The target is an HTH merR-type domain-containing protein from Alphaproteobacteria.

Target sequence: MARSRIIYTLKEVAEMIGENLELIEEVTANSDNISEGELLYVRDGSEYGTKGLTENGVDELQNLLADIRTWDGGIRQFLVDEQCDPDVVERVMADEMKRGL

Starting antibody Fv, numbered sequentially along each chain: VH: EVQLVESGGGLVQPGGSLRLSCAASGFTLKDYYMNWVRQAPGKGLEWVGEILNELNGYTTHYAESVKGRFTISRDDSKNSLYLQMNSLKTEDTAVYYCAREDIFRNELGEYTISLDPWGQGTTVTVSS VL: DIVMTQTPLSLSVTPGQPASISCKSSQSLKTRQGVSVLNWVLQKPGQSPQRLIYEASNRFSGVPDRFSGSGSGTDFTLKISRVEAEDVGVYYCMQSKTDFTFGQGTKLEIK

Backbone model:
């Protein structure tokens, strides 16, 4: 199976697809949410590497977020189910309201 | 000096097996994705497969022509990469290179990818 | 799979004259950011391959400035402004968007 070789940092992804960075960080904290090989750590001199998504990983993230928004409770309930820090949940939801999402 | 050295090539009959090794020096293999690329006599380069690093779960990917027959593995404590070749066919005859997947930031600050360095190659001949 | 097609497959050049090699891909090599992930690789006689160009037009460190790459999307060109004897070998384009695939190679010779 072909693997996308283009890798973007999560910050770059947030800017490219117009999503909240903390939301992307929480979704990608669970490696099960993105196909194996599409969420990677790049050794770039930092102690633990920098997390990034491949081109296909960005597509998967976008599709997942679109799906979550159709589920009961939407983004909020998803984050609660993922056991996300309540403070992060509220910041993400506040940002979602500002963007009209 | 950053260097890769392949070994283990030889003459083998169709249906046979062979294990290639790739020894890395001058860098820590643990941090890098590694690739095998082959070159049939008088032909061009053909990607064989890759193995990711420990941080990324040692995931492997293979070209369709070798899938199910070849297995890539690594031993980071020995700074070594391996290619196990089973059910060999005459069309597998080639020089086999290991190559490091170098992931680096371009001038725009984005990650980009190349293969560097390449080893000197080891020759596998599959013939009756 | 992305198919890479090089032309010409063989090229004989008088020393000091320019050379030009074309590479075409069956699918666009552009990323979301518009970068074309096309690489050029040289294999000198009796040697292993070595990298030359990344992202269509950027030279790796140590590559002479007589080498230049251009193009985007599906059509790419490698040019050598003044061919030298040390430039002989086989030139491959390589896409790095999905897996790695190589063109057939272009053999450069001095006549």
């Amino acid at each position: 199976m072909a693997r996308s070789r283009i890798i973007y940092t999560l910050k770059e992804v947030a800017e490219m697809i117009g999503e909240n960075l903390e939301l992307i960080e929480e979704v990608t904290a669970n490696s099960d949410n993105i196909s194996e090989g599409e969420l990677l750590y790049v050794r770039d001199g930092s102690e633990y590497g920098t997390k990034g998504l491949t081109e296909n990983g960005v597509d998967e993230l976008q599709n997942l977020l679109a799906d979550i928004r159709t589920w009961d409770g939407g983004i909020r309930q998803f984050l609660v189910d993922e056991q996300c820090d309540p403070d992060v949940v509220e910041r993400v939801m506040a940002d979602e309201m500002k963007r009209g999402l | 000096e950053v260097q890769l050295v392949e070994s283990g090539g030889g003459l083998v009959q169709p249906g046979g097996s062979l294990r290639l090794s790739c020894a890395a020096s001058g860098f820590t293999l643990k941090d890098y994705y590694m690739n095998w690329v082959r070159q049939a006599p008088g032909k061009g380069l053909e990607w064989v497969g890759e193995i990711l690093n420990e941080l990324n779960g040692y995931t492997t990917h293979y070209a369709e022509s070798v899938k199910g027959r070849f297995t890539i593995s690594r031993d980071d404590s020995k700074n070594s990469l391996y290619l196990q070749m089973n059910s060999l066919k005459t069309e597998d005859t080639a020089v086999y290179y290991c190559a490091r997947e170098d992931i680096f930031r371009n001038e725009l600050g984005e990650y980009t990818i190349s293969l560097d360095p390449w080893g000197q190659g080891t020759t596998v001949t599959v013939s009756s | 799979d992305i198919v890479m097609t090089q032309t010409p497959l063989s090229l004989s050049v008088t020393p000091g004259q320019p050379a030009s090699i074309s590479c075409k891909s069956s699918q666009s090599l552009k990323t979301r950011q518009g970068v074309s992930v096309l690489n050029w690789v040289l294999q000198k006689p009796g040697q292993s391959p070595q990298r030359l160009i990344y992202e269509a037009s950027n030279r790796f460190s140590g590559v002479p400035d007589r080498f230049s790459g251009s193009g985007s999307g599906t059509d790419f060109t490698l040019k050598i402004s003044r061919v030298e004897a040390e430039d002989v070998g086989v030139y491959y384009c390589m896409q790095s968007k999905t897996d790695f695939t190589f063109g057939q190679g272009t053999k450069l010779e001095i006549k």

All structures and binding effects described here are computed predictions, not measurements.

What happens when heavy-chain T59H puts a histidine in CDR-H2?

Result: The mutant is predicted to tie with the parent sequence, meaning the best design so far, and is not kept. T59 has no steady contact with the target, whereas the larger histidine reaches target E36 and hydrogen bonds to it. Elsewhere, light-chain D99 loses its salt bridge to target R5, which may cancel the benefit.

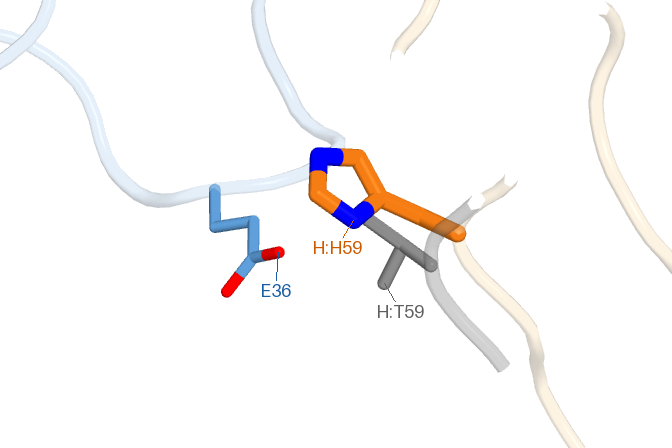
Heavy-chain T59H beside target E36, with the old side chain in gray, the new one in orange and target residues in blue. Each close-up shows one of several predicted models, with close polar atoms joined by dashes; the description keeps to bonds found in a majority of the models.

Does heavy-chain R105K, which exchanges one positive side chain for another in CDR-H3, change the prediction?

Result: There is no clear change, so R105 stays. The arginine only grazes target T9, and the lysine makes no lasting contact. Heavy-chain Y111 also loses its packing against target I7, but position 105 itself seems to contribute little.

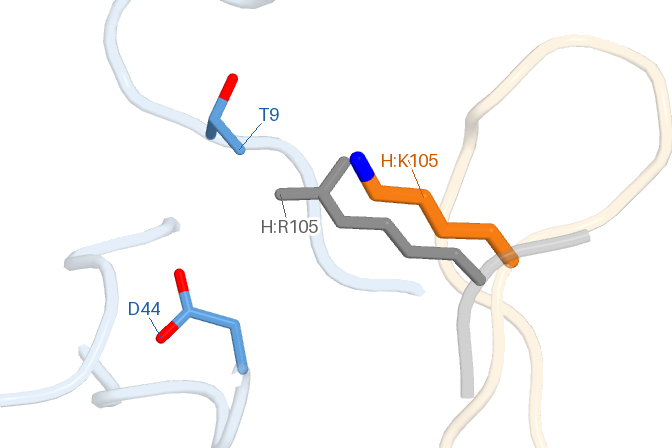
Heavy-chain R105K with target T9 and D44.

How does light-chain D99G fare, removing a side chain from CDR-L3?

Result: It comes out level in the prediction and is set aside. D99 touches target A2, hydrogen bonds with R3 and R5, and forms a salt bridge with R5. Glycine retains only the backbone hydrogen bond to R3, while heavy-chain Y33 gains contact with that same target residue. The aspartate appears dispensable despite its chemical fit.

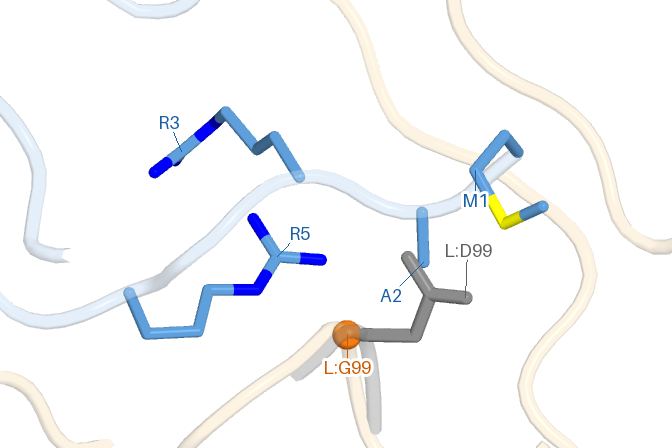
Light-chain D99G with target M1, A2, R3 and R5.

What follows from shortening an acidic side chain in CDR-H3 with heavy-chain E101D?

Result: Predicted binding is about the same, and E101 remains. Glutamate forms salt bridges with target R3 and R5, while the shorter aspartate pairs only with R5. Light-chain R32 also gains contact with target Y8. Keeping a negative charge near R5 may be enough here.

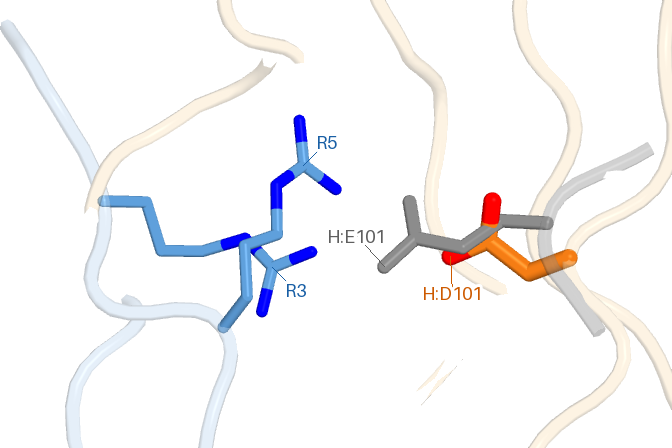
Heavy-chain E101D with target R3 and R5.

What is the effect of light-chain F100L, which replaces an aromatic ring in CDR-L3 with a branched side chain?

Result: The mutant comes out ahead in the prediction and becomes the parent sequence. Both residues lie against target R5, so the contact changes are elsewhere. Heavy-chain T112 now meets target I6, and light-chain R32 gains packing and a backbone hydrogen bond with target Y8. Light-chain D99 gives up backbone hydrogen bonds to target R3 and R5, along with its salt bridge. The smaller leucine may let the surrounding loops settle more comfortably against the target strand carrying I6 and Y8.

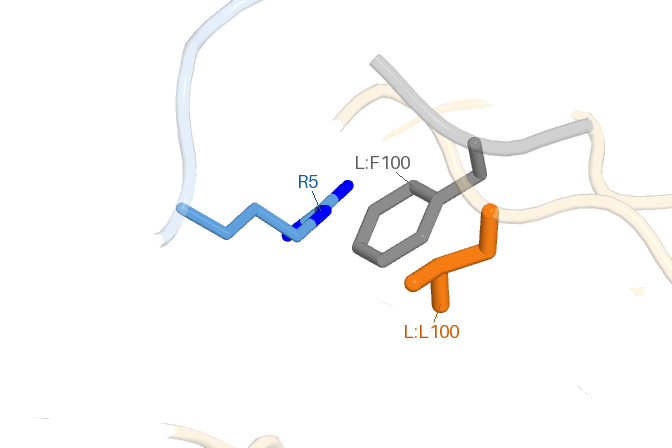
Light-chain F100L with target R5.

How does a similar exchange in CDR-H3, heavy-chain Y111L, turn out?

Result: It is neutral in the prediction and is not carried forward. Y111 contacts target I7, T9 and V42 and shares a backbone hydrogen bond with I7. Leucine keeps only the packing with I7 and T9, and neighboring heavy-chain E110 and T112 lose their hold on the target. New contacts may compensate, including heavy-chain I103 against target V42 and a salt bridge from light-chain R32 to target E55.

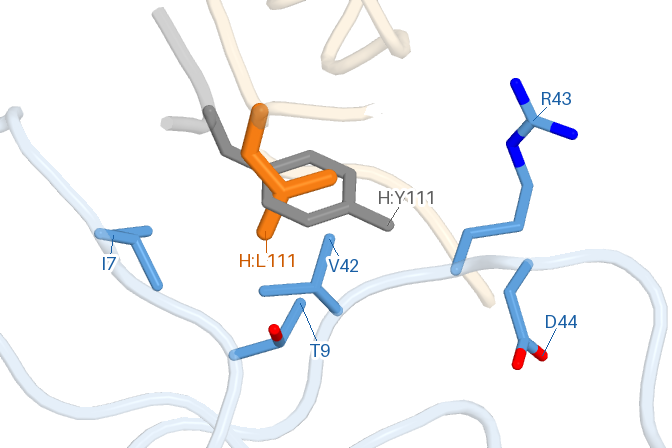
Heavy-chain Y111L with target I7, T9, V42, R43 and D44.

What does light-chain S96E do by adding a negative charge to CDR-L3?

Result: It brings a large predicted loss, so S96 stays. Serine sits at the edge of contact with target R5 and I6, while glutamate presses against R5 without forming a salt bridge. Despite some new contacts in CDR-L1, heavy-chain T112 and L55 lose target I6 and Y48 respectively, and light-chain R32 loses its backbone hydrogen bond to target Y8. A plausible reading is that this spot cannot accommodate a longer, charged side chain, even beside an arginine.

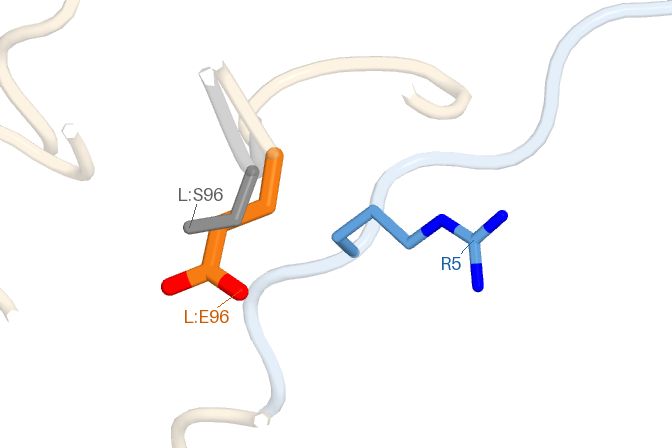
Light-chain S96E with target R5.

Where does heavy-chain T112R, in CDR-H3, stand against the parent sequence?

Result: It comes out behind in the prediction and is dropped. Threonine rests against target I6, but arginine finds no steady partner. Hydrogen bonds also disappear between heavy-chain Y33, E110 and Y111 and target Y41, Y8 and I7 respectively. The compact, branched threonine probably suits the nonpolar I6 and helps keep its loop aligned with the target strand.

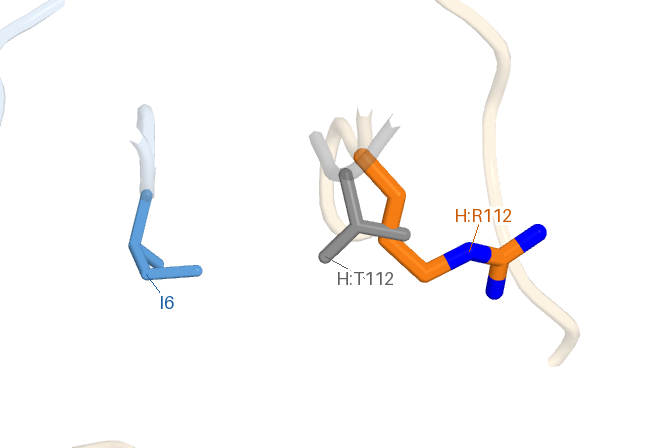
Heavy-chain T112R with target I6.

Does lengthening an acidic side chain in CDR-H1 with heavy-chain D31E matter?

Result: The prediction hardly moves, and D31 is retained. Aspartate lies against target R43 and forms a salt bridge with it, whereas glutamate only brushes it. That charge pair seems to add little.

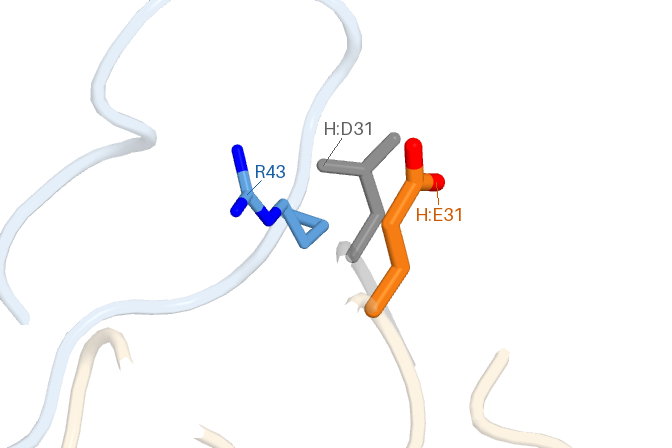
Heavy-chain D31E with target R43.

What comes of heavy-chain L55V, a smaller hydrophobic residue in CDR-H2?

Result: Neither a gain nor a loss is predicted, so the parent sequence stands. Leucine touches target Y41 and Y48, while valine reaches only Y41. The contact with Y48 appears to be optional.

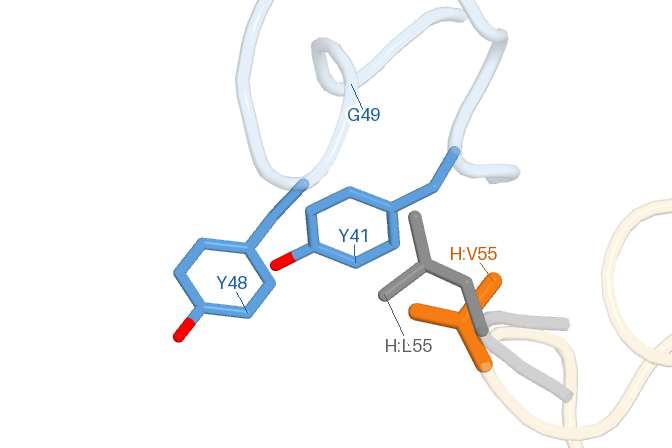
Heavy-chain L55V with target Y41, Y48 and G49.

And what of light-chain V37L, a larger hydrophobic residue in CDR-L1?

Result: This substitution is expected to hurt and is not kept. Either side chain contacts target I6, but the neighbors rearrange. Heavy-chain E110 takes over from T112 against I6, light-chain R32 gains contacts with target E55, and both E110 and R32 lose hydrogen bonds to target Y8. The extra bulk may disturb a close fit along this strand.

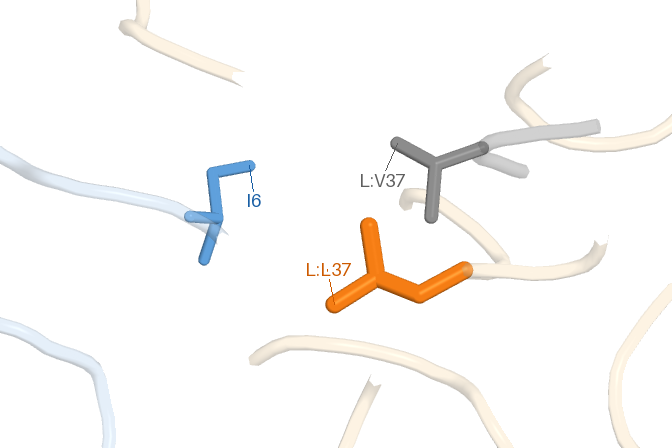
Light-chain V37L with target I6.

How does the design respond when heavy-chain E110V makes a CDR-H3 position nonpolar?

Result: The outcome is a predicted loss, and E110 stays. Glutamate both touches target Y8 and hydrogen bonds to it, whereas the valine side chain can only touch it. New hydrogen bonds form elsewhere with target R5, T9 and D44, but some heavy-chain contacts with target Y41 and Y48 vanish. The missing bond to Y8 is a plausible cause, though the wider shifts may also count.

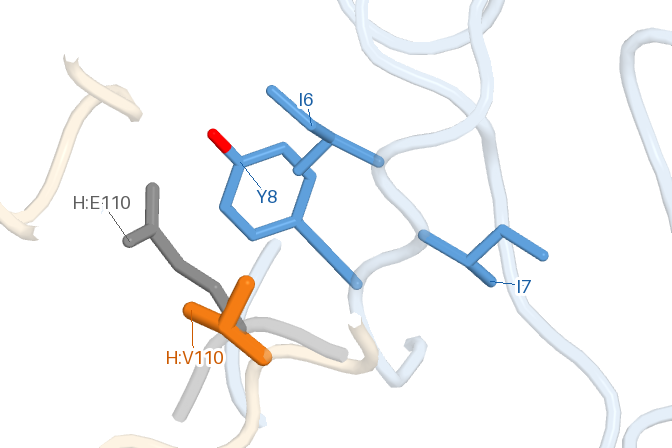
Heavy-chain E110V with target I6, I7 and Y8.

What happens when heavy-chain I113S makes another CDR-H3 position small and polar?

Result: A predicted gain makes this mutant the parent sequence. Isoleucine lies against target R5, which serine scarcely reaches, and heavy-chain Y33 loses its hydrogen bond to the backbone of target Y41. These contacts do not explain the improvement. One possibility is that a small polar neighbor suits the charged R5 better than a bulky hydrophobic one.

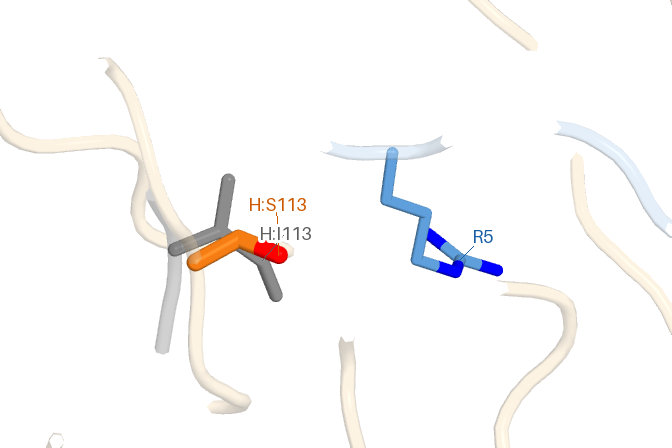
Heavy-chain I113S with target R5.

Is the prediction sensitive to heavy-chain K30S, which removes a positive charge from CDR-H1?

Result: The prediction is essentially unchanged, and K30 remains. Neither lysine nor serine makes steady contact with the target, which fits the lack of an effect.

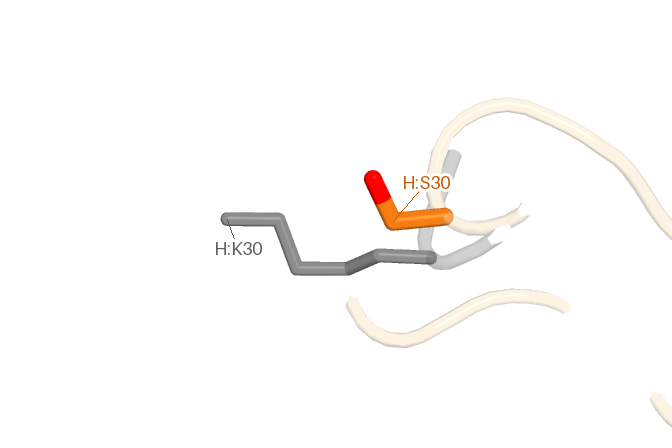
Heavy-chain K30S, with no target residue close enough to be drawn.

What is the effect of removing a hydroxyl group from CDR-H3 with heavy-chain Y111F?

Result: The mutant falls behind in the prediction, so Y111 is kept. Phenylalanine preserves the backbone hydrogen bond to target I7 and the packing with I7, T9 and V42, and it adds target T50. Heavy-chain N35 also gains a hydrogen bond to target R5. The contacts leave the loss unexplained. Nor is the hydroxyl clearly responsible, since leucine lacks it too and is tolerated, albeit in an earlier parent sequence.

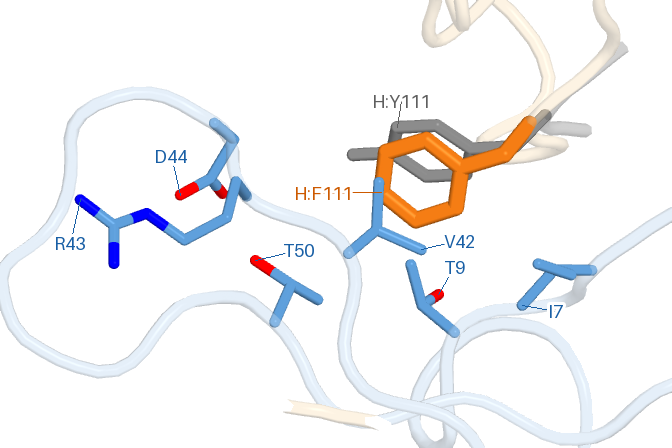
Heavy-chain Y111F with target I7, T9, V42, R43, D44 and T50.

How does light-chain Q33K fare, adding a positive charge to CDR-L1?

Result: It is expected to help and joins the parent sequence. Glutamine touches target M16, whereas lysine lies against target E12 and forms a salt bridge with it. With no other contacts changing, pairing with this acidic helix residue is the likely source of the gain.

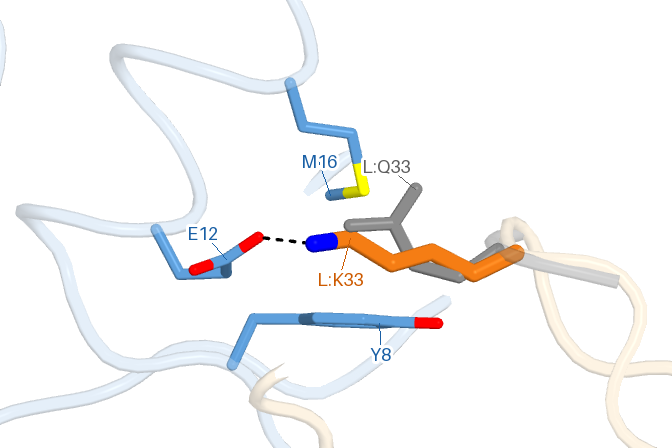
Light-chain Q33K with target Y8, E12 and M16.

Does trimming a methyl group from CDR-L3 with light-chain T98S make a difference?

Result: The two designs are about even in the prediction, and T98 stays. Both residues make a backbone hydrogen bond to target R5, an interaction that apparently does not need the methyl group.

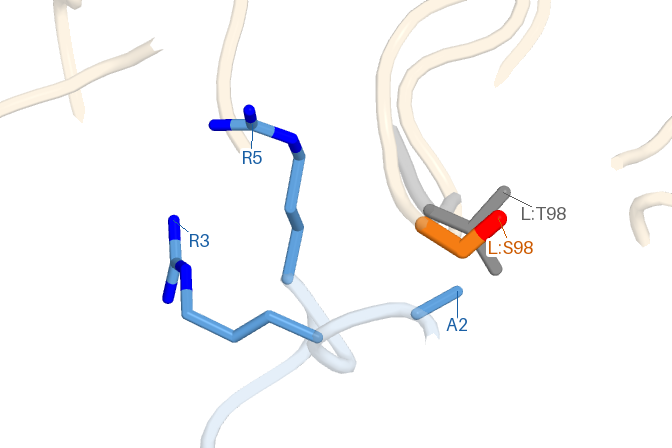
Light-chain T98S with target A2, R3 and R5.

What follows when light-chain R32L exchanges a charged CDR-L1 side chain for a hydrophobic one?

Result: Predicted binding holds steady, and the substitution is not adopted. Leucine gives up the arginine's salt bridge to target D59 and hydrogen bond to Q62. It keeps the backbone hydrogen bonds to target Y8 and E55 and the packing with Y8, M16 and V58. It also rests against E55, while light-chain K33 gains contact with target M16. The added packing may offset the lost polar contacts.

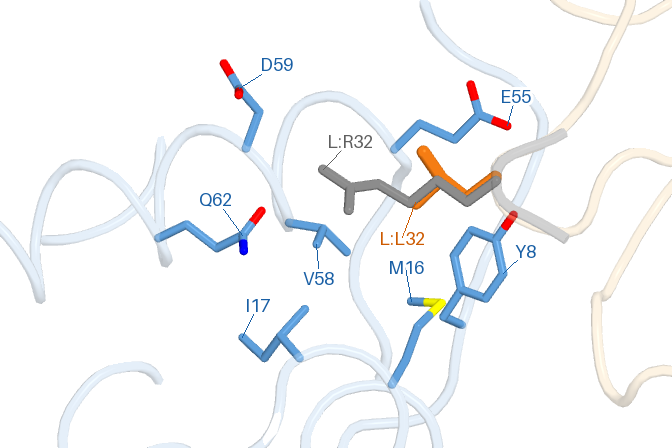
Light-chain R32L with target Y8, M16, I17, E55, V58, D59 and Q62.

The best design overall carries heavy-chain I113S and light-chain Q33K/F100L, and it comes out far ahead of the starting Fv in the prediction.

Its sequence: VH: EVQLVESGGGLVQPGGSLRLSCAASGFTLKDYYMNWVRQAPGKGLEWVGEILNELNGYTTHYAESVKGRFTISRDDSKNSLYLQMNSLKTEDTAVYYCAREDIFRNELGEYTSSLDPWGQGTTVTVSS VL: DIVMTQTPLSLSVTPGQPASISCKSSQSLKTRKGVSVLNWVLQKPGQSPQRLIYEASNRFSGVPDRFSGSGSGTDFTLKISRVEAEDVGVYYCMQSKTDLTFGQGTKLEIK

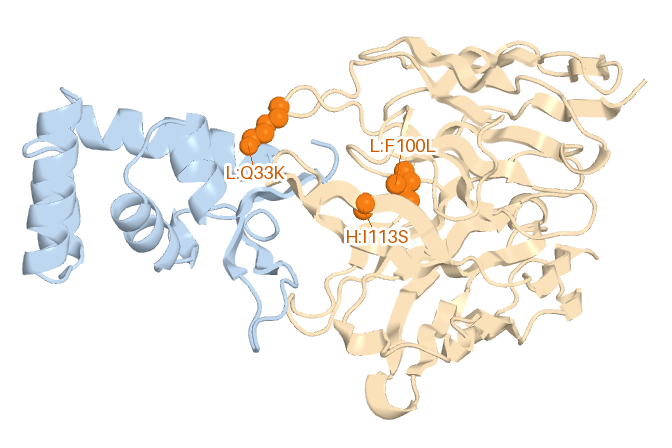
The whole final complex, with the target in pale blue, the binder in pale orange and the side chains that differ from the start as orange spheres.

The predictions favor a binder that fits closely along the target strand from I6 to T9. Compact side chains at heavy-chain T112 and light-chain V37 suit target I6, and heavy-chain E110 supplies a hydrogen bond to target Y8. Heavy-chain Y111 pairs with the backbone of target I7, with tyrosine preferred over phenylalanine and leucine tolerated in an earlier background.

Around target R5, the favored design combines salt bridges from heavy-chain E50 and E101 with modest bulk: leucine at light-chain 100, and serine at heavy-chain 113 and light-chain 96. On the target's helical surface, it places lysine at light-chain 33 opposite E12, and accepts arginine or leucine at light-chain 32. Heavy-chain D31, L55 and N56 cover target L40, Y41 and R43, with conservative substitutions at 31 and 55 making little difference.

The predictions argue against glutamate at light-chain 96, arginine at heavy-chain 112, extra bulk at light-chain 37 and valine at heavy-chain 110. Each of these costs a hydrogen bond to target Y8, which suggests that preserving the fit along that strand matters more than adding contacts elsewhere.